Engineer: The target is a TF-B3 domain-containing protein from Cucurbitaceae.

Target sequence: MAVIQNIIGECSPPFVKQLMKTDVTESQGRLALHKEFVTRNLIPMFNRGENLKNGISVTVYDSEGREYDMIFKFWTSKLYVLTKSWNKFYKSNNLTRPGEFISVWMFRHVVNRKLCFAIMRGDAEQR

Starting nanobody, numbered sequentially along the chain: QVQLVESGGGVVQPGRSLRLSCAASGFSFRYYVMGWYRQAPGKQRELVASILPFLSSTNYADSVKGRFTISRDNSKNTMYLQMNSLKPEDTAVYYCAKSDGAYSRGDYAYWGQGTQVTVSS

Predicted structure:
């Protein structure tokens, strides 16, 4: 098993998001990310071949270190989203109520070079 | 306003240990990447260690791996650097830093005043 201290490379600043009803509605199956966070803080971290129109396969980690395979993409309604396993993520982490806060980071995995996210419970006072 | 205050530096003999502390205020400490940098006379400032706010994740410069340990205590808003088996080449001013981000905007946005570590016989 890789040493945890050696798997996380370049990491974005934290982003606090307040969950909307549509983020925790099972039929939607996605987490929406704010345009400014994505364009200012995430896109500059992309490697060649990583583009949101085609979708980027990512690993998302929760606060317990559990891994979820997701797709990070720009989607038809002009939304930046994490999808695929988002329903499993928010249910497993008891993030089922709109209005709760999460903290989001994106980082580069130094071993497999994959883009990854860490998402955990935050609060309104995070800055 | 962000404040970072380093302490714990000193003069020690090779092979000894020191523990540095960084008291932080003015931001939500537990959610930010924090780091220790050092600058020896005539050298560029270099990253020594960083600690991430998730997954208990740490990074170390190759020159200190196995000898130095970075840690944080979120209840005290304090980051630490335990420096064991000190060598003369570890002599430098050590700086606490709060990360502004990991991409090409440059260095950390906020720095402490620094604490001197001198390793000499």
């Amino acid at each position: 098993m890789a040493v945890i201290q050696n798997i996380i490379g370049e990491c974005s600043p934290p982003f606090v998001k307040q969950l909307m009803k549509t983020d925790v509605t099972e039929s939607q199956g996605r987490l929406a990310l704010h345009k400014e966070f994505v364009t200012r803080n995430l896109i500059p971290m992309f490697n060649r071949g990583e583009n949101l129109k085609n979708g980027i396969s990512v690993t998302v980690y929760d606060s317990e270190g559990r891994e979820y395979d997701m797709i990070f993409k720009f989607w038809t309604s002009k939304l930046y989203v994490l999808t695929k396993s988002w329903n499993k993520f928010y249910k497993s982490n008891n993030l089922t109520r709109p209005g709760e806060f999460i903290s989001v980071w994106m980082f580069r995995h130094v071993v497999n070079r994959k883009l990854c996210f860490a998402i955990m419970r935050g609060d309104a006072e995070q800055r | 306003q962000v404040q970072l205050v380093e302490s714990g530096g000193g003069v020690v003999q090779p092979g000894r240990s020191l523990r540095l502390s960084c008291a932080a205020s003015g931001f939500s400490f537990r959610y930010y990447v924090m780091g220790w940098y050092r600058q020896a006379p005539g050298k560029q400032r270099e990253l020594v260690a960083s600690i991430l706010p998730f997954l208990s994740s740490t990074n170390y410069a190759d020159s200190v791996k196995g000898r130095f340990t970075i840690s944080r205590d979120n209840s005290k808003n304090t980051m630490y650097l335990q420096m064991n088996s000190l060598k003369p080449e570890d002599t430098a001013v050590y700086y606490c830093a709060k990360s502004d981000g990991a991409y090409s905007r440059g260095d950390y946005a906020y720095w402490g005043q620094g604490t001197q570590v001198t390793v000499s016989s």

Analyst: All structures and binding changes here are computed predictions, not laboratory measurements.

Engineer: Imagine the starting binder with only P53I, in CDR2. How does its affinity compare?

Analyst: Predicted affinity is far lower. The proline rests against W105 on a target strand, whereas the isoleucine variant has no reliably placed complex. Isoleucine is also hydrophobic, so the loss may reflect how proline's ring shapes the loop.

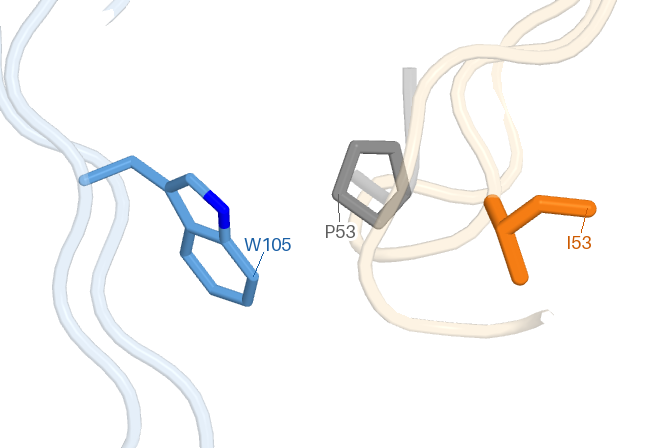
P53I beside target W105, with the old side chain in gray, the new one in orange and the target in blue. Each close-up shows one of several predicted models, with close polar atoms joined by dashes; a bond that most other predictions lack is treated as absent in the text.

Engineer: How does P53R/F54V, both in CDR2, alter the interaction?

Analyst: The modelled interaction is greatly diminished. P53 normally meets target W105, and F54 nestles among target I8, C11, W105, F107 and A118. With arginine and valine, the binder's placement is uncertain. Added charge and a smaller side chain plausibly both suit this nonpolar patch poorly, but their effects cannot be separated.

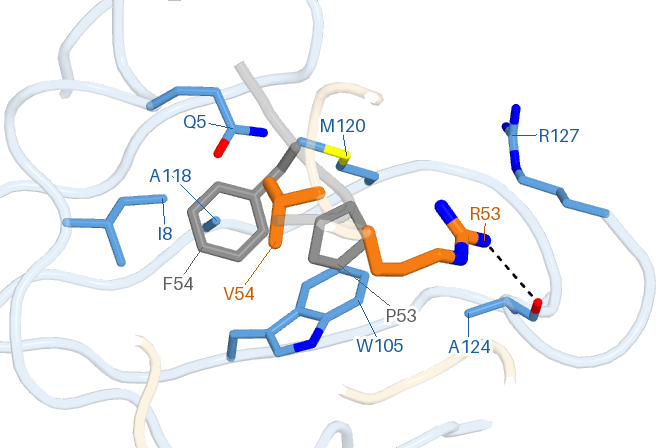
P53R/F54V with target residues including I8, W105, A118 and M120.

Engineer: Verdict on L55D, further along that loop?

Analyst: Strongly detrimental to predicted binding. The leucine lies against target Y61, and the aspartate variant yields no trustworthy arrangement. A short, charged group is probably a poor substitute beside an aromatic ring.

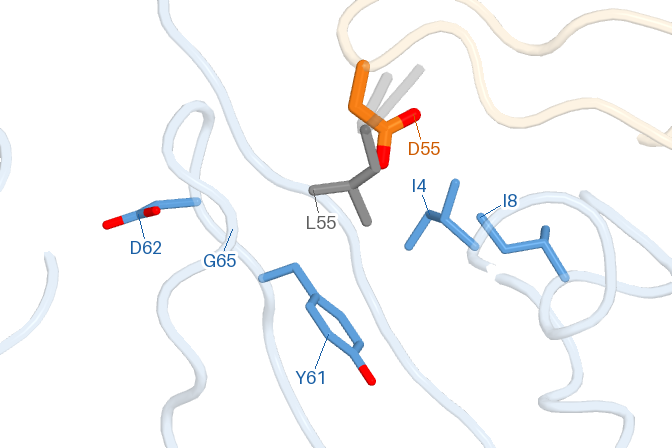
L55D overlaid on the earlier design's pose, near target I4, I8, Y61, D62 and G65.

Engineer: Suppose the only mutation is L52F, also in CDR2. What happens to affinity?

Analyst: It is predicted to rise, and this becomes the baseline. Leucine touches target I8 and C11, while phenylalanine here touches just I8. A broad ring may fit that surface better, though the contacts alone don't explain the gain.

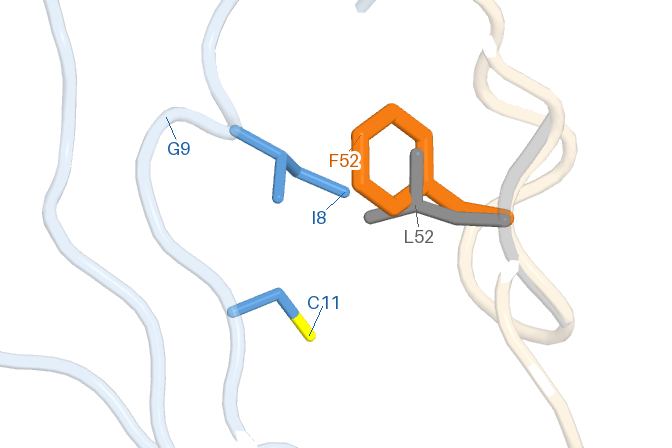
L52F beside target I8, G9 and C11.

Engineer: What does F52M do to the interaction from there?

Analyst: The computed interaction is diminished, so F52 stays. Methionine keeps the contact with target I8, and binder F54 and A102 even gain contacts with target M120 and M45, respectively. Perhaps a flexible chain supports this site less well than a flat ring.

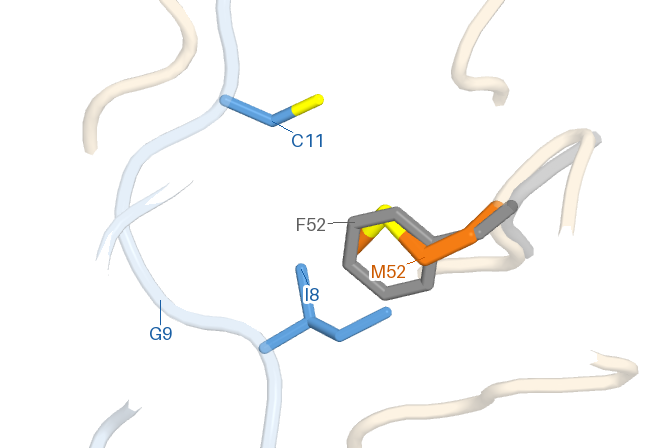
F52M with target I8, G9 and C11.

Engineer: And the verdict on F52N?

Analyst: Highly detrimental in the prediction. Where phenylalanine sits against target I8, asparagine only grazes N6 and I8. A small polar amide probably offers little to that hydrophobic side chain.

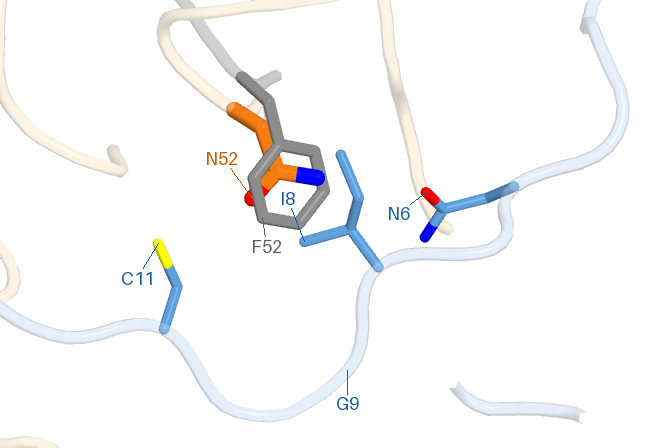
F52N near target N6, I8, G9 and C11.

Engineer: This step is Y31L/S57G, in CDR1 and CDR2. How does affinity compare with the baseline?

Analyst: Predicted affinity is far higher, and both mutations carry forward. Y31 contacts target P14, S103, W105, G122 and Q126 and hydrogen-bonds to D123. Leucine retains only the P14 and W105 packing and the backbone hydrogen bond to W105. S57 leans on target I8, while glycine just brushes I4 and I8.

Nearby, binder T58 gains backbone-to-backbone hydrogen bonds with target I4 and N6, and binder N59 bonds to the N6 backbone. Glycine may let this stretch settle alongside the target's N-terminal segment, but neither mutation can be credited alone.

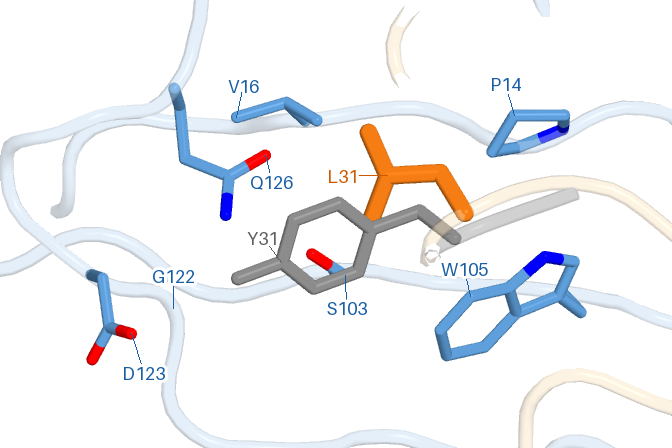
Y31L among target P14, V16, S103, W105, G122, D123 and Q126.

Engineer: How does P53M/G57F change the interaction?

Analyst: It is predicted to be much weaker. Methionine still meets target W105, and F57 reaches target I7, I8 and Y61, where glycine made little contact. But the binder shifts: its V33 loses target C11, and its F54 loses C11 and F107. The added bulk may pull the loop out of its seat.

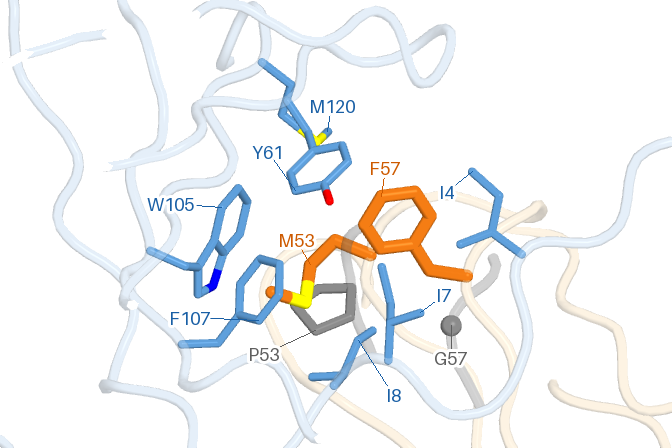
P53M/G57F with target residues including I7, I8, Y61, W105 and F107.

Engineer: Verdict on A102G, in CDR3?

Analyst: Essentially neutral for predicted binding, so the baseline keeps alanine. A102 touches target E10, whereas glycine only skims E10 through P13. That methyl group seems to contribute little.

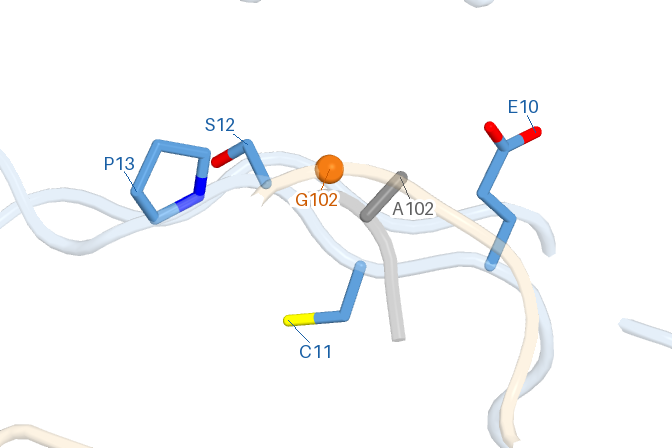
A102G alongside target E10, C11, S12 and P13.

Engineer: Picture the baseline with F52A alone. Where does its affinity stand?

Analyst: Lower, by the prediction. The ring now covers target I8 and C11, and alanine scarcely reaches I8. Binder R30 picks up target A124, which apparently doesn't make up for the missing ring.

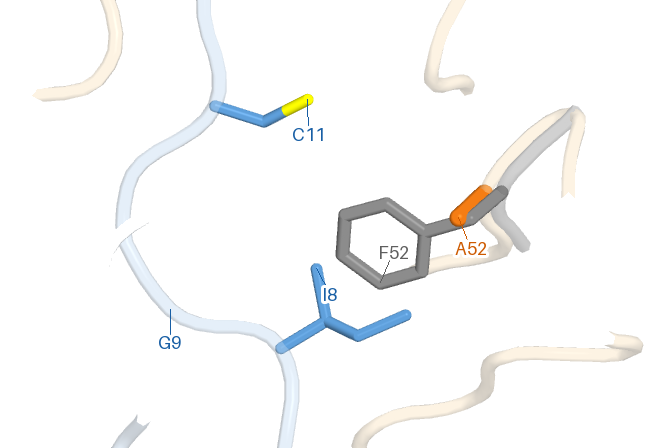
F52A beside target I8, G9 and C11.

Engineer: How does F54V/Y103M, spanning CDR2 and CDR3, affect the interaction?

Analyst: The modelled interaction is sharply diminished. Valine keeps target W105 and A118 and adds M120, but gives up I8, C11 and F107. Y103 rests on target G9, while methionine finds no stable partner. Binder L55 gains target F107, yet T58 and N59 lose their hydrogen bonds to the target backbone. Losing either aromatic ring could be responsible.

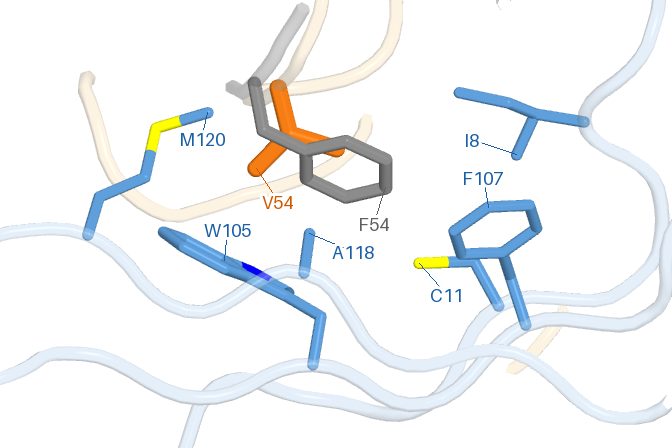
F54V among target I8, C11, W105, F107, A118 and M120.

Engineer: Your verdict on R105K, in CDR3?

Analyst: About neutral as computed, and arginine stays. It lies against target E10, whereas lysine holds no lasting contact. That packing appears dispensable here, at least with the positive charge preserved.

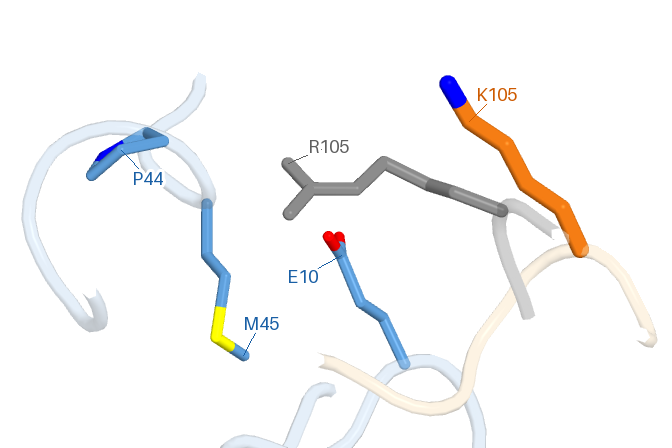
R105K near target E10, P44 and M45.

Engineer: If only its neighbour changes, with S104G, how does affinity compare?

Analyst: Expected affinity is higher, and G104 joins the baseline. Serine sits against target E10, glycine hardly touches it, and binder V33 loses target C11. These losses don't explain the improvement, though glycine might allow CDR3 a more comfortable backbone shape.

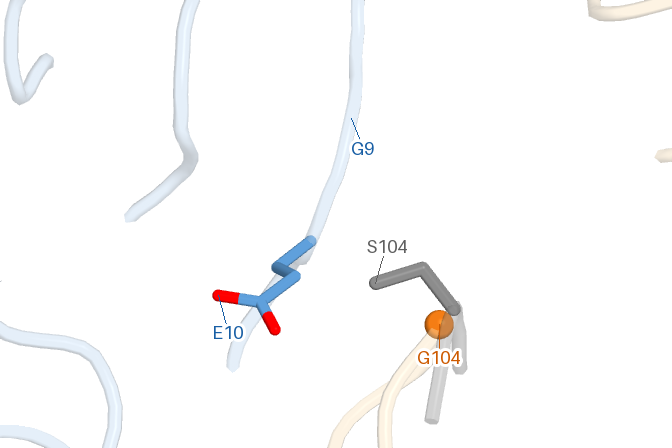
S104G beside target G9 and E10.

Engineer: On this baseline, how does F52L alter the interaction?

Analyst: The predicted interaction is greatly diminished. Leucine holds target I8 but not C11. Hydrogen bonds also disappear from binder T58 to target I4, and from binder N59 and framework Y60 to target N6. This suggests that the ring helps keep the target's N-terminal segment aligned with the binder.

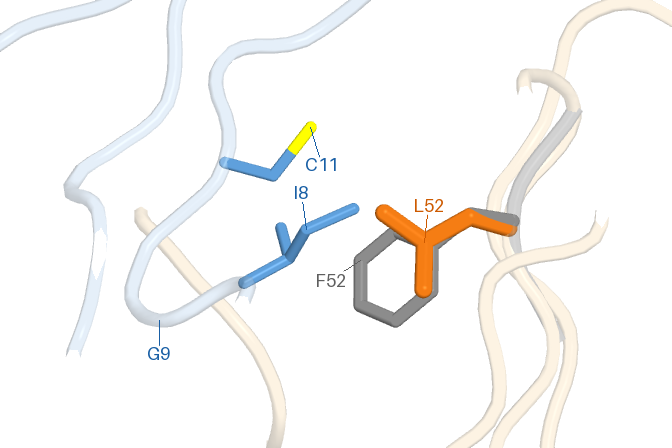
F52L with target I8, G9 and C11.

Engineer: Verdict on P53F?

Analyst: Severely detrimental to modelled binding. Phenylalanine meets target W105 just as proline does, so the contacts offer no explanation. A need for proline's compact, constrained shape would fit this and the earlier replacements.

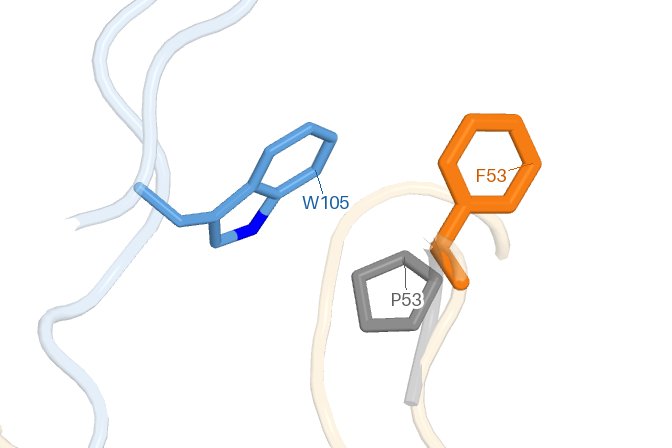
P53F next to target W105.

Engineer: Imagine P53W/G104R on the baseline. What is its affinity like?

Analyst: Far lower, according to the prediction. Tryptophan keeps target W105 and adds A118. Arginine forms a salt bridge with target E10, which glycine only grazed, and binder R30 forms one with target D123. However, binder F54 loses target C11 and W105, and L55 loses target Y61. The disturbed hydrophobic packing seems to outweigh the new charge pairs, although neither mutation is isolated.

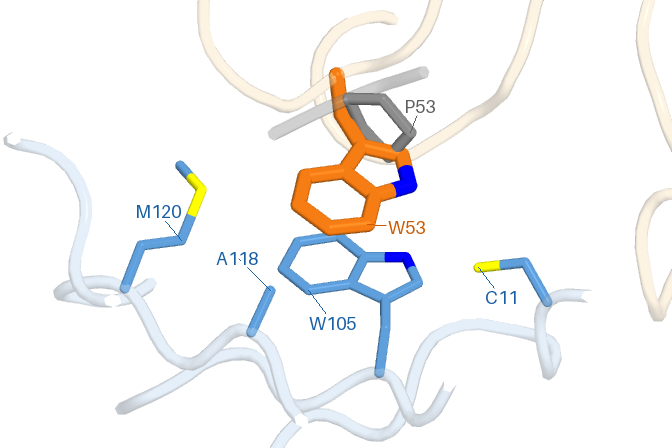
P53W with target C11, W105, A118 and M120.

Engineer: What does L31K/R105D do to the interaction?

Analyst: It is computed to be much weaker. Lysine keeps target P14 and the backbone hydrogen bond to W105, but trades packing against W105 for V16. In this baseline, binder R105 makes a salt bridge with target E10 and a hydrogen bond to the P44 backbone. Aspartate instead puts a negative charge near E10. Binder A102 gains target M45, while Y103 loses target G9. Repulsion and poorer cover of the tryptophan could both contribute.

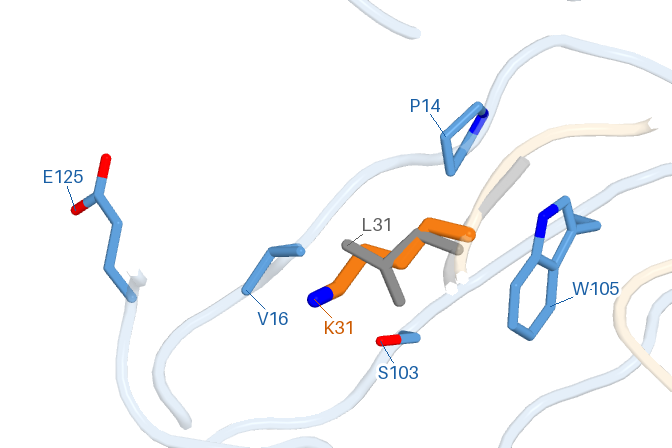
L31K among target P14, V16, S103, W105 and E125.

Engineer: Which design ranks highest overall?

Analyst: The one carrying Y31L/L52F/S57G/S104G. It is predicted to bind far better than the start, with a confidently modelled interface.

Its sequence: QVQLVESGGGVVQPGRSLRLSCAASGFSFRLYVMGWYRQAPGKQRELVASIFPFLSGTNYADSVKGRFTISRDNSKNTMYLQMNSLKPEDTAVYYCAKSDGAYGRGDYAYWGQGTQVTVSS

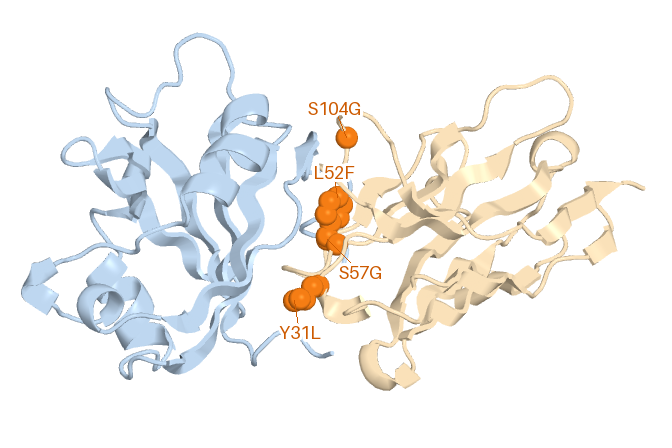
The whole final complex, with the target in pale blue, the binder in pale orange and the side chains that differ from the start as orange spheres.

Engineer: What does this target want from a binder?

Analyst: The predictions favor a hydrophobic CDR2 with a particular shape. That means an aromatic F52 over target I8 and C11, proline at 53 against target W105, F54 filling the patch around target W105, F107 and A118, and a nonpolar L55 beside target Y61. They also favor leucine at 31 together with glycine at 57, a combination accompanied by hydrogen bonds from binder residues 58 to 60 to the target's N-terminal segment.

In CDR3, glycine is preferred to serine at 104. Binder Y103 pairs its backbone with target C11, and a positive residue at 105 appears to suit target E10. Position 102 accepts alanine or glycine.

The predictions argue against replacing P53, removing the ring at 52 or putting an acid at 55. Paired mutations, which are less conclusive, also warn against shrinking F54, adding bulk at 57, or placing lysine at 31 and an acid at 105. Extra contacts elsewhere are no assurance of better predicted binding when the CDR2 fit suffers.